Minibinder design against an Apioideae ADP-ribosyl cyclase

This site poses a mixed chemical problem. An exposed strand offers backbone hydrogen bonds, while the helices and loops around it set hydrophobic side chains beside polar and charged ones. The target is an ADP-ribosyl cyclase/cyclic ADP-ribose hydrolase from Apioideae, and the binder has 64 residues. All structures and binding effects here are computed, and none has been tested by experiment.

Target sequence: MANETSFCHVFLSFRGETRDKFACFLYEALKSQGFVAFMDKSDIRIGDEVDLTIKEGIKNSMSAMIIFSQNYAYSTWCLDELVLILKRKKNSRYFIIPIFYEVTIYSLGNYGLALEKHRARHSDKVQKWREALVEVGNILGDHVEGLQSTFIQNVVKLFREKLAAKFPECRLPIPKPLHLQTRDKVVVYTANVTHGRFANTLIRGLLINNRNVAIEERNC

Starting design: MTETVEVKLINENGESYSFIATASVDPDEGSVTLVNEELGILIEIKLRKDGKVEVKKKRIPLKQ

In silico complex, binder last:
């Protein structure tokens, strides 16, 4: 029986602040195209070491997508993942797609403030974290701009192209054909049902007639 | 105003197909449009004046 540390095409590294807003939608877009993606669903951070499940997830992946956000480098867990991902890439076909969520390349330079904060409790790790951030900064990445759903679809396209180029002997998953039918129930998953504007529009409709439509909170 | 959502279509047999979409909300019309240009899908969900919820599903031209 497959477990969460089994083979995957891509490991997603991200700070929890992006989970419901971006990372979950990227994960679902990858899945809908037939790709196996690893996304850690645990919010438990015990101790200073990266969980064995995370280490196995990175080991068993062919690639990683790293979602940089404002507070990415304030997470020692994310920094430890970054180091492991870069180690996994060394001397291999493993590839990395950096993604900048509401940050720019200059934000990688500003992560120095986060590293300075970590020196008090993690002085032995700060240098390797700094080196990892410099190294990943040399890899070409994309900023999330414009319509987010369009950006995500473009990243999945880029990912498919890179996977095919790096692993030409592997059969890539074939997306399931879509048979759009009038009677299909439509379920819409949103990041936050208390967000107001979207939920208010559809909640009025669903309260009156809910057989063909549902609105749910996104659970990754 | 727009938002990213996940859309799941569920058929009569309980089989499902999922994709992400841009949701465009028009609160004055009581409607939401869900678009995925890569798949060529447009879904409109509208609260009609008679209180009925109308769902229209269309194919749209794929981007070249």
């Amino acid at each position: 029986m497959a477990n969460e540390t089994s083979f995957c095409h891509v490991f997603l590294s991200f700070r929890g602040e992006t989970r419901d807003k971006f990372a979950c939608f990227l994960y679902e877009a990858l899945k809908s195209q037939g790709f196996v993606a690893f996304m850690d669903k645990s919010d438990i951070r015990i101790g200073d070491e990266v969980d064995l499940t995370i280490k196995e997830g990175i080991k068993n992946s062919m690639s990683a997508m790293i979602i940089f956000s404002q507070n990415y480098a304030y997470s020692t867990w994310c920094l430890d993942e970054l180091v492991l991902i870069l180690k996994r890439k060394k001397n291999s076909r493993y590839f990395i797609i950096p993604i900048f969520y509401e940050v720019t390349i200059y934000s990688l330079g500003n992560y120095g403030l986060a590293l300075e904060k970590h020196r008090a409790r993690h002085s032995d790790k700060v240098q390797k974290w700094r080196e990892a951030l410099v190294e990943v900064g040399n890899i070409l990445g994309d900023h999330v701009e414009g319509l987010q759903s369009t950006f995500i679809q473009n990243v999945v396209k880029l990912f498919r192209e890179k996977l095919a180029a790096k692993f030409p002997e592997c059969r890539l998953p074939i997306p399931k054909p879509l048979h759009l039918q009038t009677r299909d129930k439509v379920v819409v998953y949103t990041a936050n049902v208390t967000h107001g504007r979207f939920a208010n529009t559809l909640i009025r409709g669903l309260l009156i007639n809910n057989r063909n439509v549902a609105i749910e909170e996104r659970n990754c | 105003m727009t938002e990213t959502v996940e859309v799941k279509l569920i058929n009569e047999n309980g089989e499902s197909y999922s994709f992400i979409a841009t949701a465009s909300v028009d609160p004055d019309e009581g409607s939401v449009t869900l678009v995925n240009e890569e798949l060529g899908i447009l879904i409109e969900i509208k609260l009609r004046k008679d209180g009925k919820v109308e769902v229209k599903k269309k194919r749209i031209p794929l981007k070249q």

At the start, the binder's first strand pairs with target K185, V187 and Y189, and its second lies against the target's helices. Each variant is made from the best design so far and compared with it.

(1) Carrying S31→T + E38→F, the binder is predicted to be greatly impaired in binding. Beforehand, binder S31 in the third strand has no stable target contact, and loop residue E38 rests against target Q153. The variant cannot be placed reliably, so contacts do not explain the loss. Neither mutation is kept.

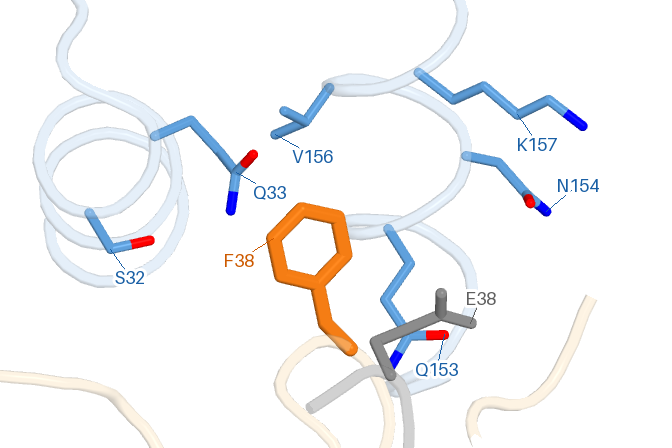
E38→F, with the old side chain gray, the new one orange and target residues, including Q153 and N154, blue. Each close-up shows one of several predicted models, with close polar atoms joined by dashes; only those that persist from model to model count as bonds in the text.

(2) My guess from the modelling is that I20→N + I41→W sharply weakens binding. Binder I20, in the second strand, sits among target F25, A29, S149, I152 and Q153, while fourth-strand I41 meets target L178. No dependable pose emerges. A polar amide may suit the largely nonpolar pocket poorly, or tryptophan may be too bulky. Both are discarded.

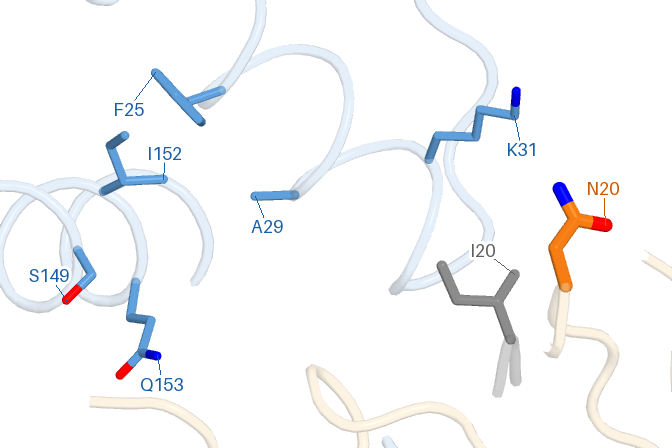
I20→N among target F25, A29, I152 and Q153.

(3) Should T2→E + G30→A + E38→Y be made, recognition of the target is expected to deteriorate severely. Originally, binder T2 in the first strand only grazes target L147, third-strand G30 has no lasting contact, and E38 meets target Q153. The new placement is too uncertain to reveal a cause, and the starting design stays.

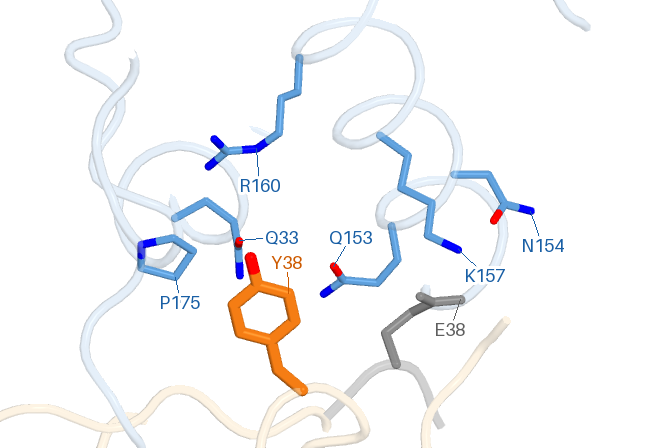
E38→Y, laid onto the earlier pose, near target Q153, N154 and K157.

(4) The E6→H + V55→N variant is predicted to be a roughly equivalent binder. In the binder's first strand, H6 keeps the backbone bond to target Y189 but gives up both a salt bridge with target R218 and a like-charge approach to target E28, changes that may cancel. Fifth-strand N55 packs against target V186, which valine only brushed. The pair is not adopted.

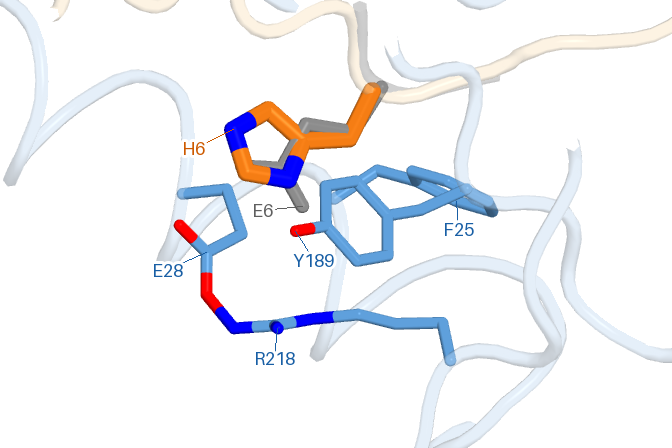
E6→H beside target F25, E28, Y189 and R218.

(5) Carrying Y17→R + E38→M, the binder shows improved predicted binding. Like the tyrosine, second-strand R17 bonds to the backbone of target K176 and lies against target K176 and L178. Binder M38 still meets target Q153. These unchanged contacts explain little, although binder L9 and F19 now also reach target L178. Both mutations are carried forward.

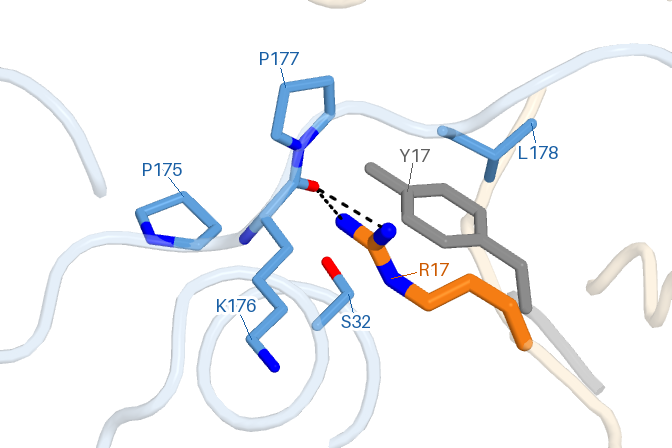
Y17→R beside target K176, P177 and L178.

(6) My prediction is that I20→L + Q64→S greatly weakens binding. Binder L20 retains target F25, S149 and I152 but loses A29 and Q153, and binder N36 loses its hydrogen bond to target Q153. The binder's terminal Q64 had only a glancing contact with target K157 to lose, so side-chain shape at position 20 seems the likelier cause. Neither is kept.

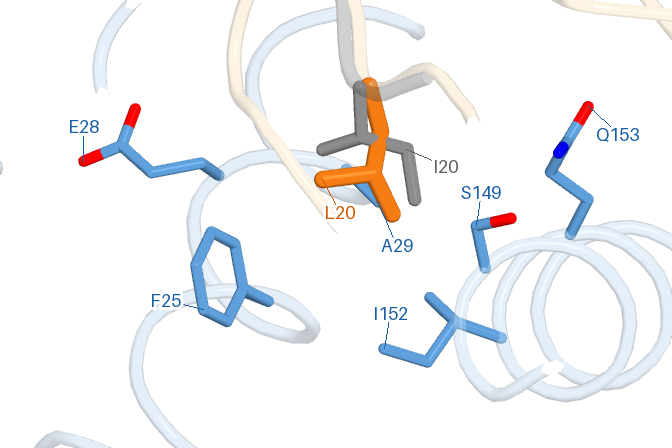
I20→L among target F25, A29, I152 and Q153.

(7) Should K8→R + I20→P be made, modelled recognition deteriorates sharply. Binder K8 pairs with the backbone of target V187 and leans on target Y189, and I20 occupies the pocket between helices. The variant has no trustworthy pose. Proline lacks a backbone NH and may distort the second strand, but its effect is not isolated. The pair is dropped.

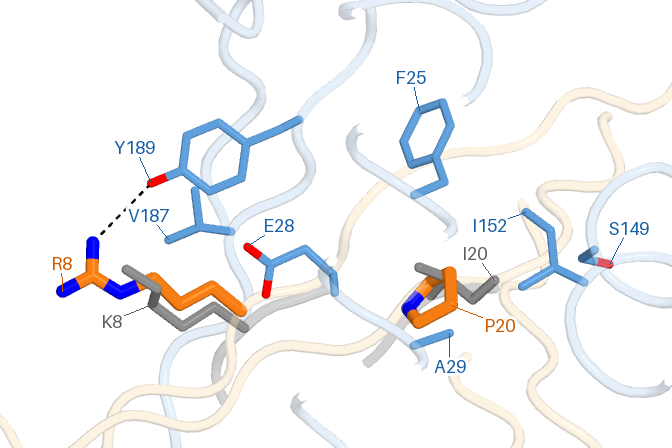
I20→P and K8→R with target F25, I152, V187 and Y189.

(8) The E3→M + E6→D + I45→V variant is computed to be a much weaker binder. First-strand M3 trades a backbone bond to target A191 and packing against F198 for contact with target A199. Binder D6 keeps the salt bridge to target R218, while fourth-strand V45 exchanges target L206 for L207. Binder T4 also loses its bond to target Q148. Several small losses may add up, and all three mutations are set aside.

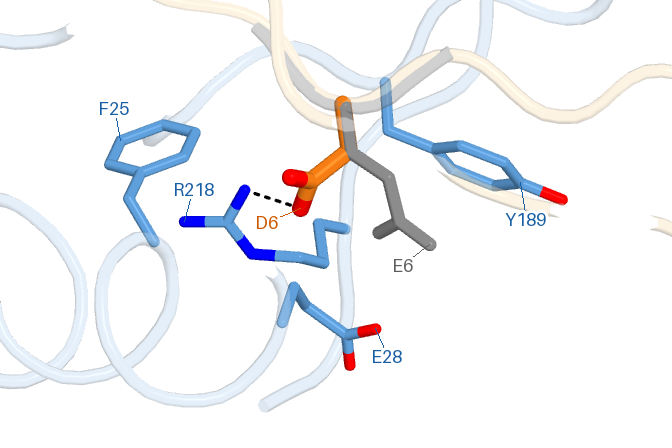
E6→D beside target F25, E28, Y189 and R218.

(9) Carrying L39→H + I45→E + R59→Q, the binder is expected to be severely impaired in binding. Binder E45 leaves target L206 and V213 to hydrogen-bond with N209, and fifth-strand Q59 loses arginine's hold on target L180 and the L178 backbone. Binder loop position 39 stays peripheral. The pose shifts, perhaps because a carboxylate suits the hydrophobic patch poorly. None is retained.

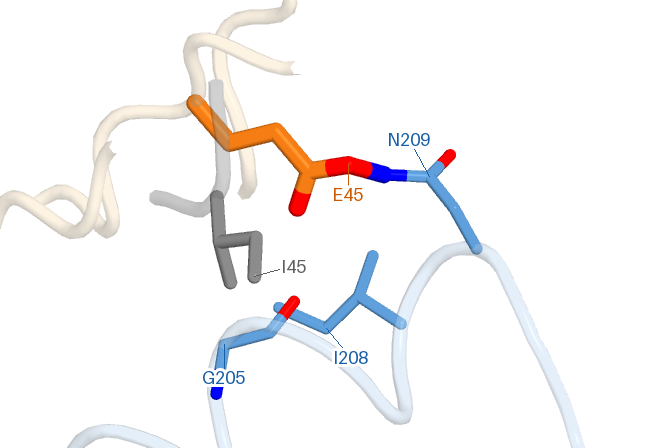
I45→E near target G205, I208 and N209, with the old binder laid onto the new pose.

(10) My guess, on the computed evidence, is that E3→L + R59→I weakens binding substantially. Binder L3 touches target T190 and A199 instead of F198, and I59 still meets target L180. Neither side chain can hydrogen-bond, and the lost bonds to the target backbone at A191 and L178 plausibly contribute. The best design so far stands.

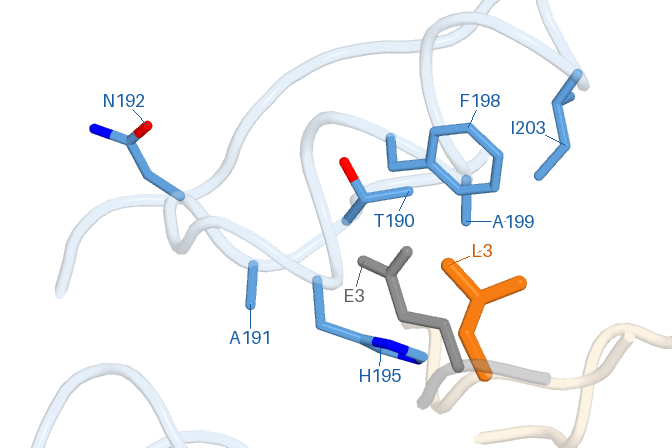
E3→L near target T190, A191, F198 and A199.

(11) Should N11→R + M38→F be made, recognition is predicted to improve. First-strand N11 only skims target D184, whereas R11 forms a salt bridge with it and hydrogen-bonds to target Q181 and the H179 backbone. Binder F38 extends its packing from target Q153 to T150 and N154, as suits a broad ring on a helix surface. Either gain could matter, and both mutations are carried forward.

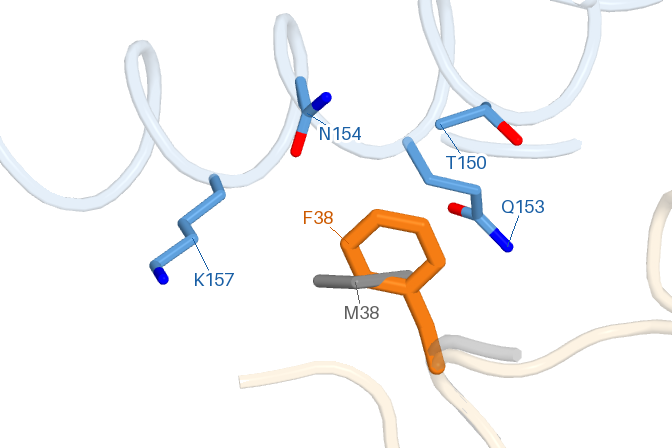
M38→F against target T150, Q153, N154 and K157.

(12) The T2→S + K8→Y + I20→K variant is modelled as a far weaker binder. Beforehand, binder T2 rests on target L147, K8 on target Y189, and I20 in the pocket by target F25 and I152. Burying lysine there could be costly, but without a reliable pose this is conjecture. All three are discarded.

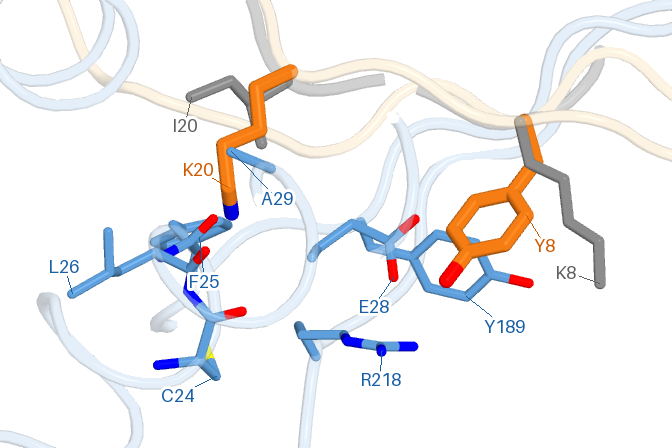
K8→Y and I20→K, laid onto the earlier pose, near target F25, E28, A29 and Y189.

(13) Carrying I41→Y + K63→M, the binder suffers a large loss in predicted binding. Binder I41 nestles against target L178 and L180, but Y41 finds no steady partner, and tail position 63 loses a faint contact with target T150. The pose moves, suggesting that the larger ring does not fit against the leucines. Neither is kept.

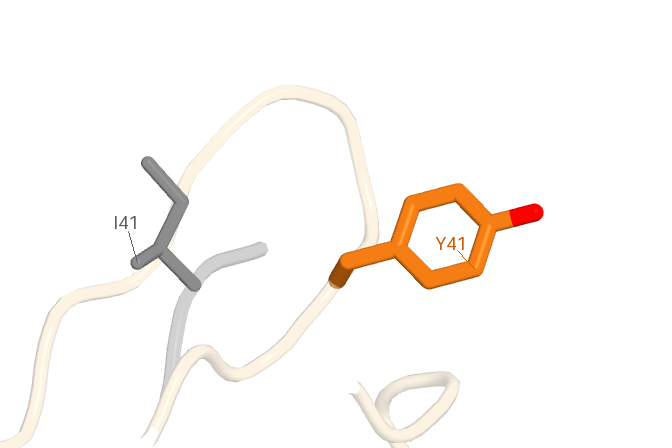
I41→Y, with the old binder laid onto the new pose and no target residue near enough to draw.

(14) My expectation is that R11→E + K57→L greatly weakens binding. Binder E11 loses arginine's polar network and puts an acid near target D184. Fifth-strand L57 still touches target L180 but cannot replace lysine's bonds to the target backbone at Q181, T182 and D184. This loop appears to prefer positively charged donors, and both original residues stay.

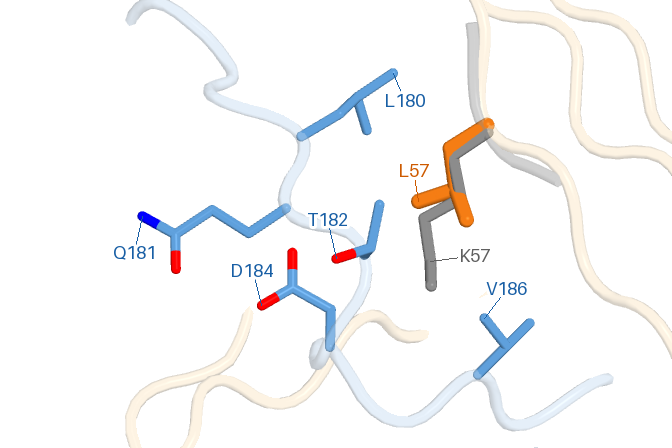
K57→L beside target L180, Q181, T182 and D184.

(15) Should T22→L + K63→L be made, computed recognition deteriorates steeply. Second-strand T22 hydrogen-bonds to target S149 through both backbone and side chain, whereas L22 merely packs against target L147. Binder L63 makes no stable contact, and F38 loses target T150 and N154. The missing hydroxyl is a plausible cause, and the pair is dropped.

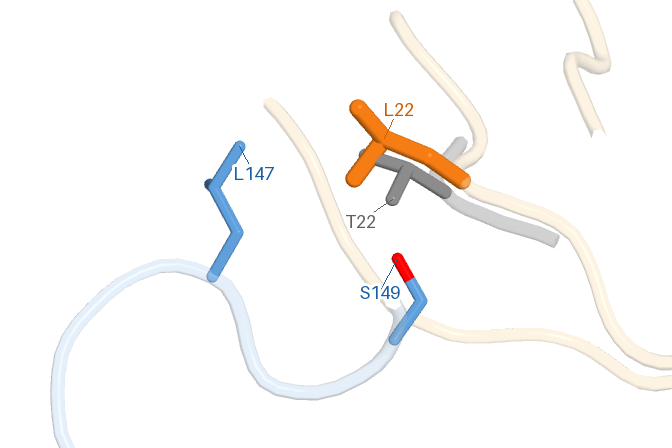
T22→L beside target L147 and S149.

(16) The V7→Y + F38→L variant is predicted to be a much weaker binder. First-strand V7 lightly brushes target V186 and V187, while binder F38 covers target T150, Q153 and N154. Tyrosine might crowd the strand pairing, or leucine cover less helix, but the variant's pose is too uncertain to tell. Neither is adopted.

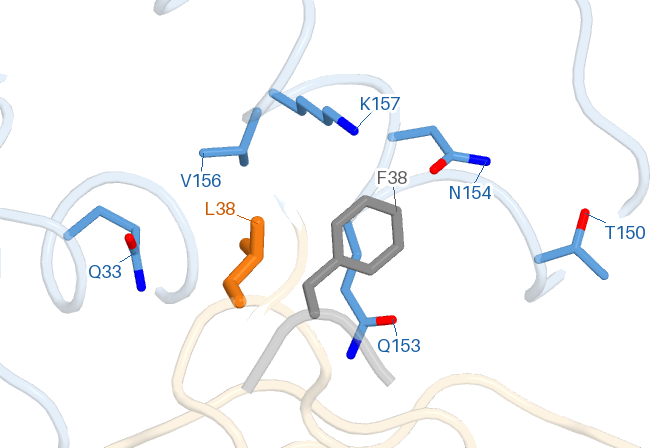
F38→L near target T150, Q153 and N154.

(17) Carrying E12→T + R17→F + T22→I, the binder is heavily impaired in modelled binding. Its loop position 12 loses the salt bridge to target R183, F17 keeps target L178 but loses the backbone bonds to K176 and P177, and I22 lets go of target S149. Each mutation removes polar contacts, so the cost may be shared. None is retained.

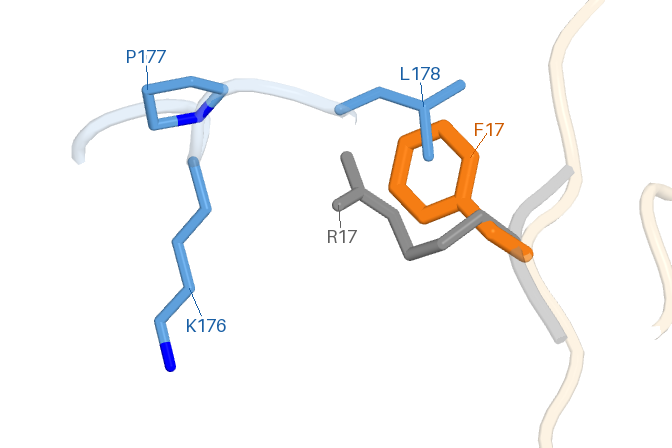
R17→F beside target K176, P177 and L178.

(18) My guess from the modelling is that E3→Y + E6→L + I10→V strengthens binding. Binder Y3 exchanges a hydrogen bond to target T190 for packing against T194 and F198. Binder L6 gives up the salt bridge but packs against target R218, with no like charge beside target E28. Binder V10 preserves the backbone pairing with target K185. Aromatic packing and reduced repulsion may both help, and all three mutations are kept.

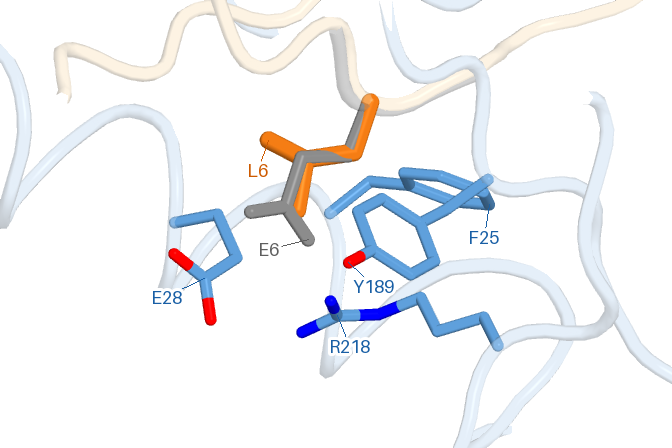
E6→L beside target F25, E28, Y189 and R218.

The best design overall is variant 18, which differs from the start by E3→Y + E6→L + I10→V + N11→R + Y17→R + E38→F and is predicted to bind far better.

Final design: MTYTVLVKLVRENGESRSFIATASVDPDEGSVTLVNEFLGILIEIKLRKDGKVEVKKKRIPLKQ

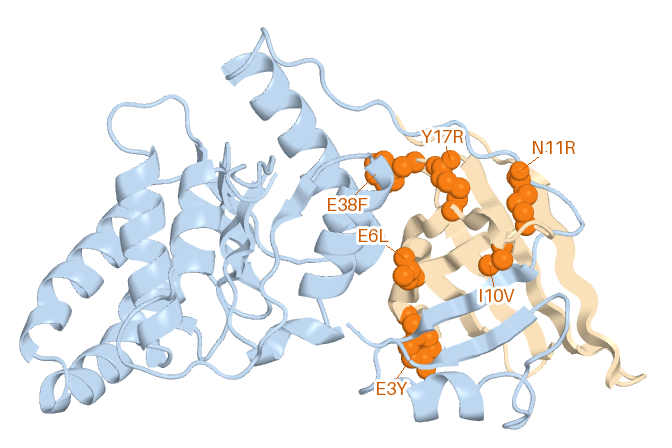
The final complex, with the target pale blue, the binder pale orange and side chains that differ from the start as orange spheres.

The predictions favor a binder whose positions 6, 8 and 10 pair with the target's exposed strand, flanked by closely fitted nonpolar side chains. Because the mutations come in groups, each preference is an inference. The favored set is isoleucine at 20 between target F25 and I152, isoleucine at 41 against target L178 and L180, and isoleucine at 45 against target V213. Tyrosine at 3 and leucine at 6 also suit the site. So does phenylalanine at 38, though this depends on context, since it fares badly alongside S31→T in the starting design.

For the target loop from K176 to D184, the predictions favor long, positively charged donors at binder positions 11, 17, 57 and 59, with an acid at 12 facing target R183. They also favor threonine at 22 for target S149. They argue against changing the shape or polarity of binder I20, placing a large aromatic at 41 or an acid at 45, and replacing the side chains that hydrogen-bond to the target's loop or to its S149 with purely hydrophobic ones.